Researcher: The target is a cupin domain-containing protein from Nannocystis, possibly just one domain of it: MKIGHGPPSQRQDLFGGHGEVLVWDLLAGQSAPPFTSVLSCVLAAGGHVGRHVQQRDSEIVIGLTGCGEAIVDGRVLPFGPGSVVFLPFRSSLELRNERTDAPLRYLIVKATPAGESSATG

The starting nanobody, numbered sequentially, is: EVQLVESGGGLVQAGGSLRLSCAASGSTFSGSDVGWYRQAPGKQRVVVASISYDGDTEYSNSVKGRFTISRDNAKNTVYLQMNSLKPEDTAVYYCWLLTAQFKLYWGQGTQVTVSS

A model of the two together, with the target as the first chain:
């Protein structure tokens, strides 16, 4: 499997946003605890993934190509190649593609949260 | 803009074979990934097979060993050879094409019905 190749799932106006998001499931149905999801994503030019909260998992978002913004709990961060955004359980994320002429490509890794039990250790 | 036209569907007995074709127009086929999804009645569209721009192939577990995807870049056409067909292969088969700019196109679909 090559990132950015093969058949994607297609989403439109994700989380109340705007534009197409192409999604590849890199786990492909395999069980890989503690990882619950590994996704490759493409947010179309000018696109917007609406604000949403991490309700089950912690999440890492990694920028591959393009130029945009990640809004994490209301804080605006530049997001592009090499960016790494950590989203603890219950944090919020919004993504914006600042380019009208190029897609924003990124990876998402989701894992079972462990933070509650480790706070005292 | 890309247009995709599927052909080759039909009714076939279990154990039989069909060959689907999908002709692309309007864009550069040779730089694109292409493949097939299918949608059974009342179910979501699922992956069947893909062939990348450089010839690498992937298949769903349910069709491995029975289906073969190929492409002919000179004819802007992708093919799906379906052997040893089973009733569970009954679905509308959709050709898809993903450009190097991440534009995704779909055909209108062709019906494959496998009777027992």

Modeller: All structures and binding effects here are computational predictions, not measurements.

Researcher: The first round makes G31→T, Q101→A, F102→Q and L104→S in the binder. Is the set beneficial?

Modeller: Yes, it is predicted to be, and it becomes the parent. In CDR3, S104 trades leucine's contacts with the target's P8, Q10 and L22 for a hydrogen bond to E20, which the binder's W106 now also bonds. Q102 keeps target V42 but loses G4, W24 and R105. A101 only grazes the target and T31 makes no steady contact. No change can be credited individually.

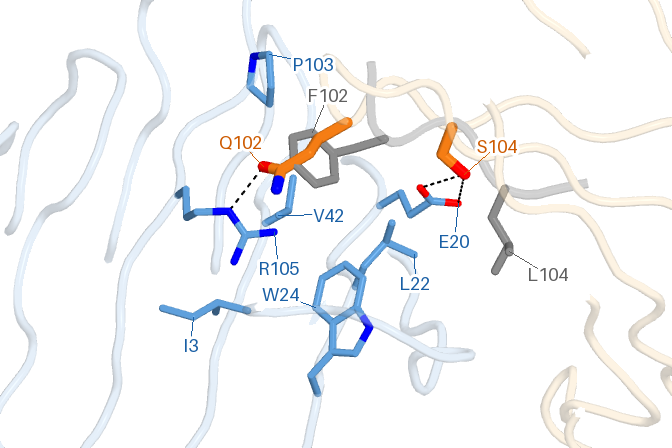
F102→Q and L104→S near target E20, L22, W24 and V42, with old side chains gray, new ones orange and target residues blue. Only one of the repeated predictions is pictured each time, with dashes for its possible hydrogen bonds; some don't hold up in repeat predictions, and the text doesn't count them.

Researcher: Is binding preserved, improved or reduced following W96→A?

Modeller: Greatly reduced, by prediction, with no reliable binding position found. This CDR3 tryptophan rests against the target's P8. Proline stacks well on aromatic rings, and alanine probably leaves that surface uncovered. The parent stays.

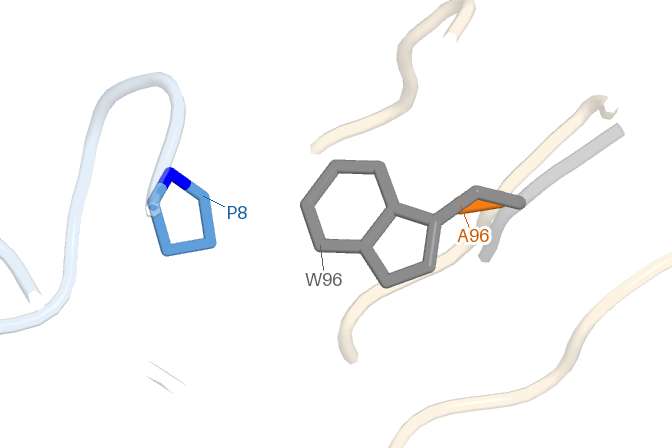
W96→A beside target P8.

Researcher: Does S104→R bring stronger binding than the parent's?

Modeller: No, predicted binding weakens sharply, and the binder cannot be placed with confidence. Arginine could in principle pair with the target's E20, but its long side chain may not fit where serine makes a short hydrogen bond. Serine is kept.

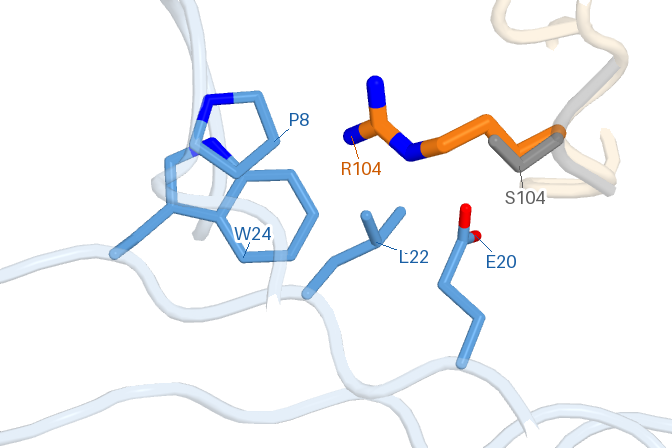
S104→R laid onto the parent's pose, near target P8, E20, L22 and W24.

Researcher: Which way does affinity move with T28→V and S52→D?

Modeller: Upward in the prediction, so both carry forward. V28 in CDR1 makes no steady contact, and D52 in CDR2 merely brushes the target's H5, as serine does. Elsewhere, the binder's D33 gains a salt bridge to target K2. The changed residues' own contacts don't explain the gain.

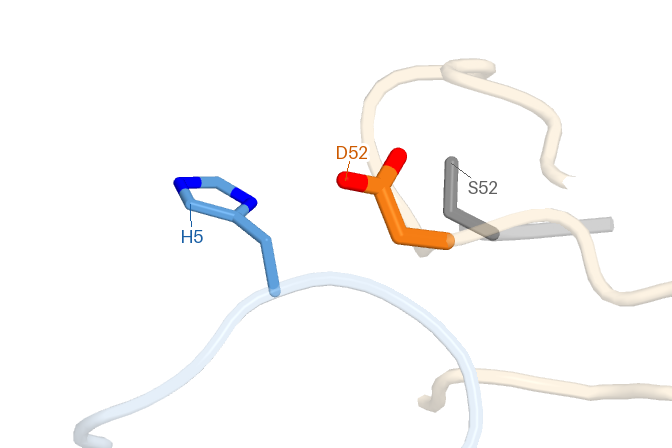
S52→D beside target H5.

Researcher: Do D33→N and T57→I help engage the target?

Modeller: Yes, the computed binding improves, giving a new parent. In CDR1, neutral N33 gives up the K2 salt bridge and hydrogen-bonds to the target's G4 backbone. The binder's D52 and K103 gain bonds to the backbone of target G6 and D101, respectively. Asparagine can donate a hydrogen bond where aspartate normally cannot, which may help, though I57 could contribute despite making no steady contact.

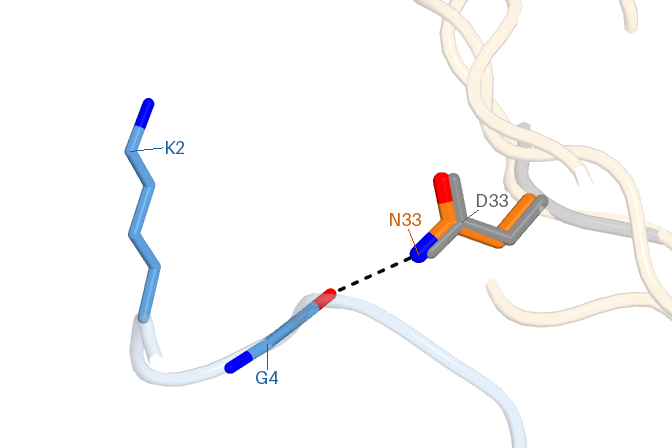
D33→N near target K2 and G4.

Researcher: What happens to binding with Q102→F?

Modeller: It is predicted to improve, and this becomes the parent. Glutamine here lies against the target's V42, P103 and R105, whereas phenylalanine covers G4, W24, V42 and R105. A flat ring plausibly suits both the nonpolar residues and the arginine's face. It also suggests that the first round gains in spite of losing this phenylalanine.

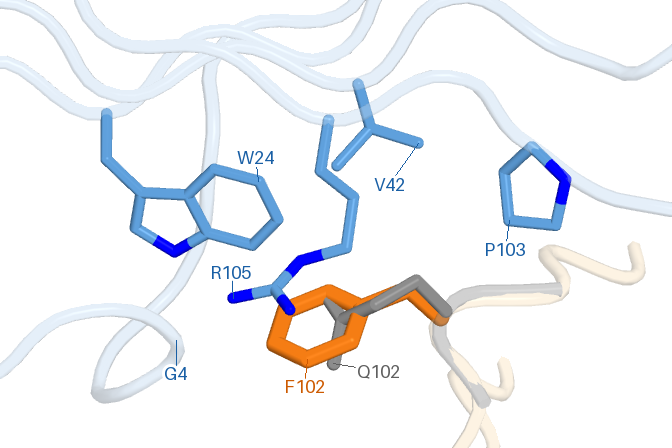
Q102→F among target G4, W24, V42, P103 and R105.

Researcher: Does F102→L bind more strongly than the parent?

Modeller: No, modelled binding weakens, so phenylalanine stays. Leucine keeps the target's V42 and R105 and reaches I3, but loses G4 and W24. The binder's D52 and K103 also lose their backbone bonds, while its D56 gains a salt bridge to K2. Greasiness alone apparently cannot replace the ring's reach.

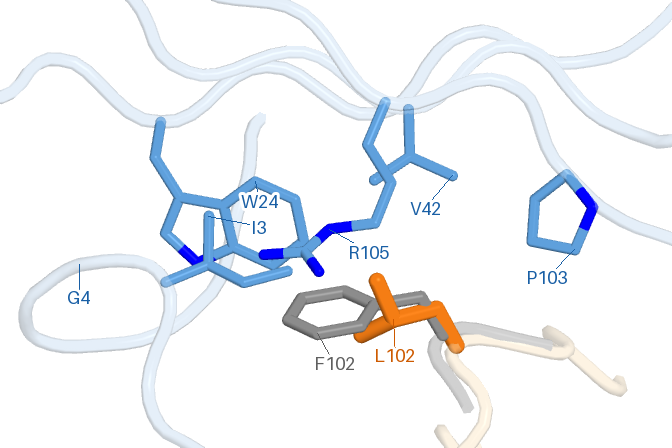
F102→L among target I3, G4, W24, V42 and R105.

Researcher: Where does affinity go with D52→L and F102→W?

Modeller: Steeply downward, as predicted from a complex too uncertain to place, and neither is kept. Leucine cannot make the hydrogen bonds that D52 now forms with the target's H5 and G6 backbone. Tryptophan may be too bulky for phenylalanine's site. Either could be responsible.

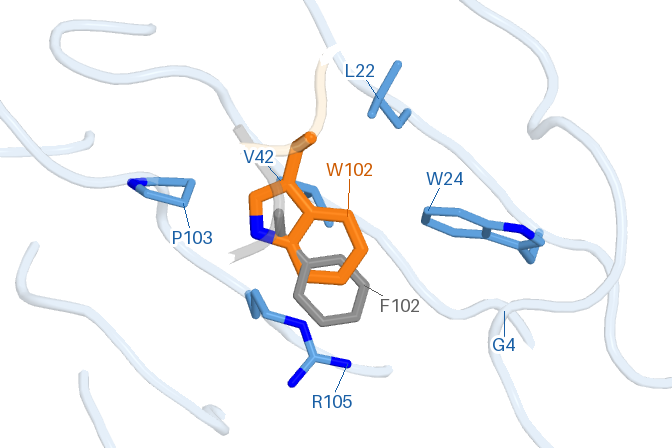
F102→W near target G4, W24, V42 and R105.

Researcher: Are N33→D, S50→R, L98→K and F102→I beneficial together?

Modeller: No, they are predicted to be highly detrimental, with no trustworthy binding arrangement. They put long, charged side chains where the binder meets the target's P7 and W24, through S50 and L98 respectively. They also remove the ring at 102 and the amide that bonds to target G4. The causes can't be separated, and the parent stands.

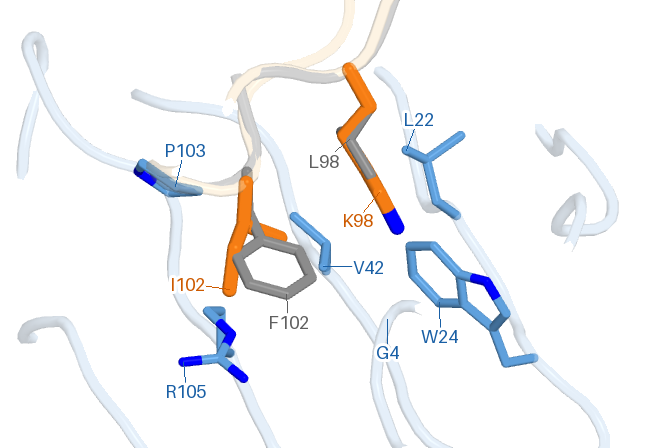
F102→I and L98→K laid onto the parent's pose, near target W24, V42 and R105.

Researcher: How does binding fare following S50→P and S104→K?

Modeller: The prediction is a large reduction, without a dependable placement, so both are dropped. Proline may distort the CDR2 backbone beside the target's P7. Lysine replaces the serine that bonds to target E20 and may share arginine's difficulty there, though it isn't tried alone.

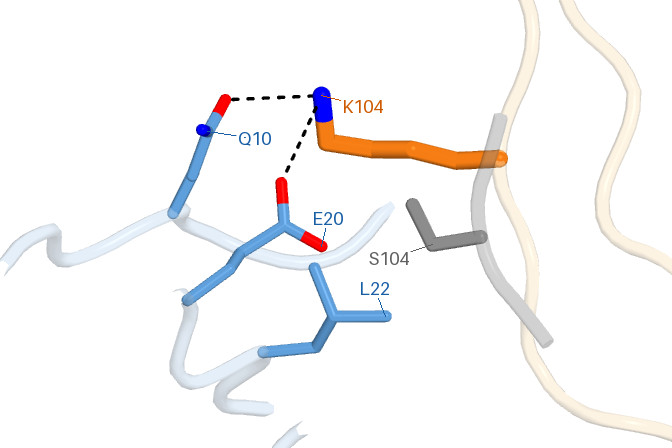
S104→K near target Q10, E20 and L22.

Researcher: Does F102→Y strengthen binding?

Modeller: No, predicted binding roughly matches the parent's, which stays. Tyrosine meets the same target residues, G4, W24, V42 and R105. The shared ring seems to do the work, and the hydroxyl is tolerated without evident benefit.

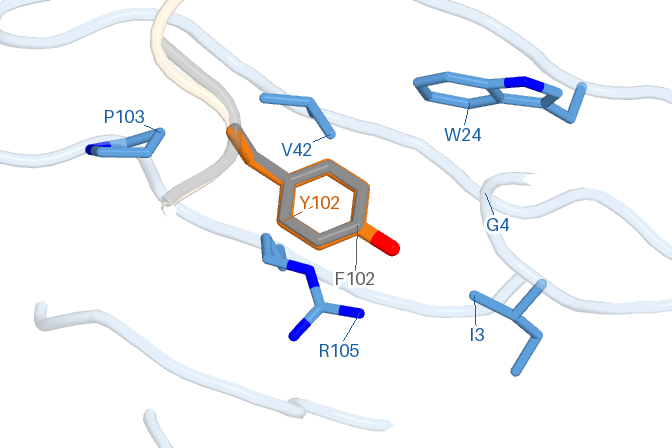
F102→Y among target G4, W24, V42 and R105.

Researcher: In which direction does E58→W move affinity?

Modeller: Nowhere much in the model, so glutamate remains. This CDR2 residue rests on the target's P7, and tryptophan extends the contact to G6. The binder's D54 gains a salt bridge to K2, but D52 and K103 lose their backbone bonds. Gains and losses may cancel.

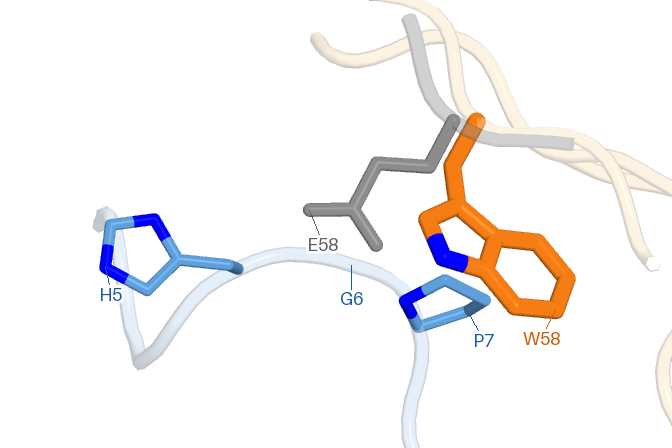
E58→W beside target H5, G6 and P7.

Researcher: Can D54→Q, L98→V, F102→Q and S104→Y be regarded as helpful?

Modeller: No, they are expected to harm binding severely, and no convincing complex emerges. D54 only skims the target's H5, but the rest alter close contacts. Valine shortens the side chain meeting target W24, glutamine removes the ring at 102, and tyrosine adds bulk beside target E20. None is isolated here, and none carries forward.

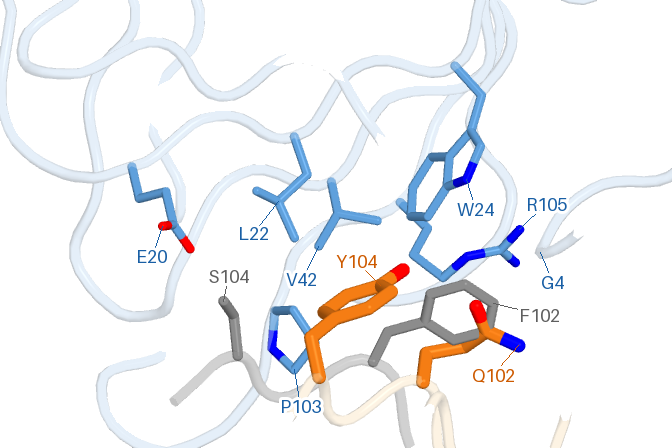
F102→Q and S104→Y near target E20, W24, V42 and R105.

Researcher: Is binding maintained following D54→S and F102→I?

Modeller: No, the computed binding is much reduced, and the parent stays. Like leucine, I102 touches the target's I3, V42 and R105 but misses G4 and W24. S54 makes no steady contact, and the binder's N33 and D52 lose their hydrogen bonds to target G4, H5 and G6. Losing the ring may unsettle that stretch, though D54→S could share the blame.

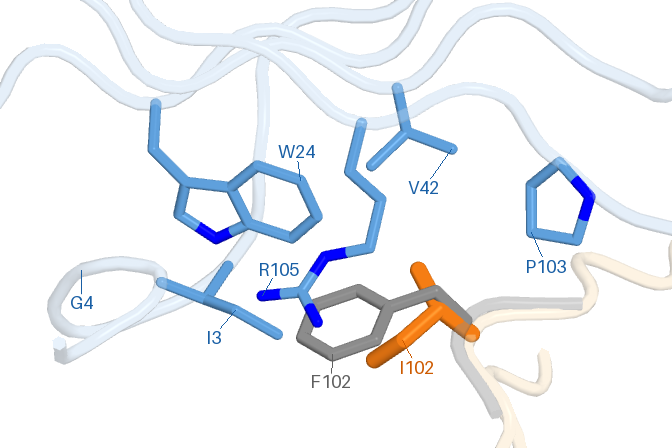
F102→I among target I3, G4, W24, V42 and R105.

Researcher: Do L98→F and F102→L give stronger binding?

Modeller: No, predicted binding is about level, and the parent is retained. L102 meets the target's V42, P103 and R105, missing G4 and W24, while F98 keeps W24 and adds L22. Since F102→L alone does worse, the ring at 98 appears to compensate, perhaps by covering more of the same nonpolar patch.

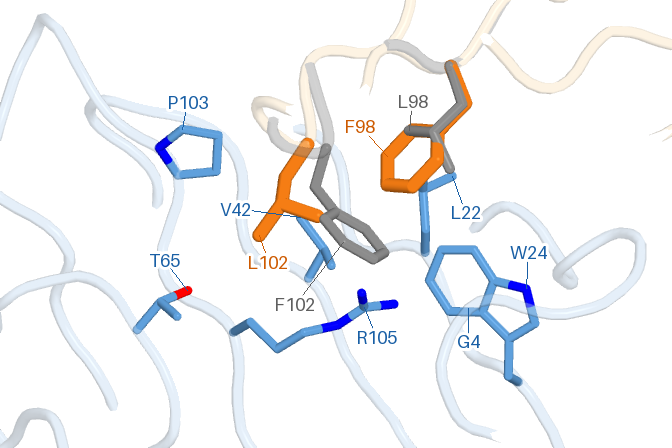
F102→L and L98→F near target L22, W24, V42, P103 and R105.

Researcher: Which way do I57→T and S104→L take affinity?

Modeller: Far downward in the prediction, with the binder's position unresolved, so neither is kept. Residue 57 has no steady contact, and earlier parents dock with threonine there. Suspicion falls on leucine, which cannot hydrogen-bond to the target's E20. Yet the starting design accommodates L104, so its effect probably depends on the surrounding changes.

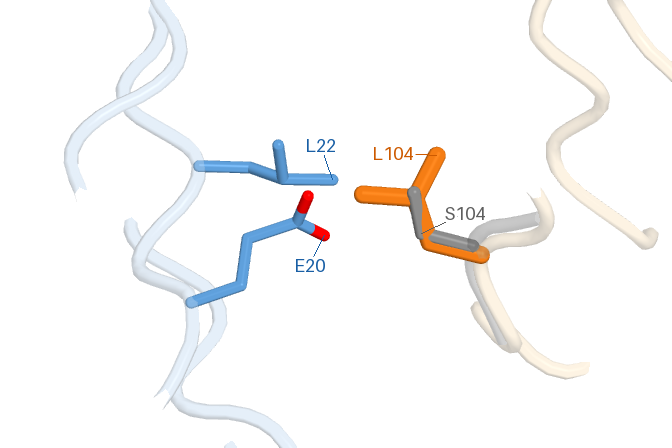
S104→L laid onto the parent's pose, near target E20 and L22.

Researcher: Are N33→D, I57→T, E58→A and A101→K of benefit?

Modeller: No, they are predicted to be detrimental, and the parent stays. D33 loses the bond to the target's G4 backbone, and A58 only grazes G6 and P7. T57 stays clear, while K101, like alanine, just brushes target P103. The binder's D52 swaps its H5 and G6 bonds for a K2 salt bridge, which apparently doesn't cover the combined losses.

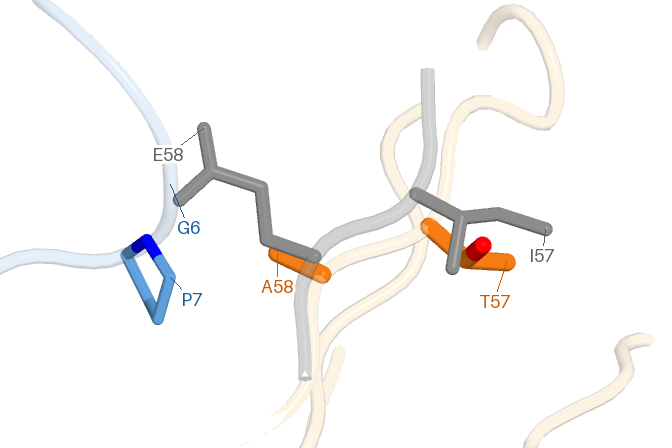
E58→A and I57→T near target G6 and P7.

Researcher: Which design is best overall?

Modeller: The parent from round six, with a confidently modelled interface and far better predicted binding than the start. It carries T28→V, G31→T, D33→N, S52→D, T57→I, Q101→A and L104→S: EVQLVESGGGLVQAGGSLRLSCAASGSVFSTSNVGWYRQAPGKQRVVVASIDYDGDIEYSNSVKGRFTISRDNAKNTVYLQMNSLKPEDTAVYYCWLLTAAFKSYWGQGTQVTVSS

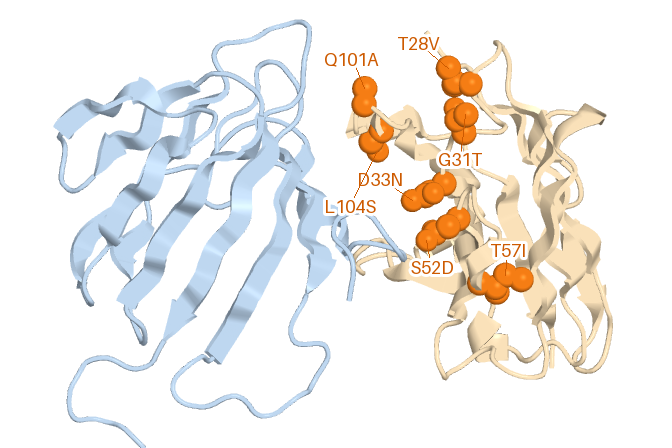
The final complex, with the target pale blue, the binder pale orange and side chains that differ from the start as orange spheres.

Researcher: What does this target want from a binder?

Modeller: The predictions favor a phenylalanine or tyrosine ring at binder position 102, against the target's G4, W24, V42 and R105, with a hydrophobic neighbor at 98 on W24. They favor tryptophan at 96 against target P8, and a small polar serine at 104 bonding to E20 alongside W106.

Along the target's G4 to P8 loop, the favored design hydrogen-bonds through N33, D52 and Y37, while V47, S50 and E58 surround P7. Its K103 bonds to the target's D101 backbone, though designs without that bond can do about as well.

The predictions argue against shrinking W96, putting arginine at 104, or removing the ring at 102 without compensation. Other large residues at 104, and arginine or proline at 50, look risky but appear only in combinations. Extra bulk at 58 brings no predicted gain, and a salt bridge to target K2 is no reliable sign of improvement.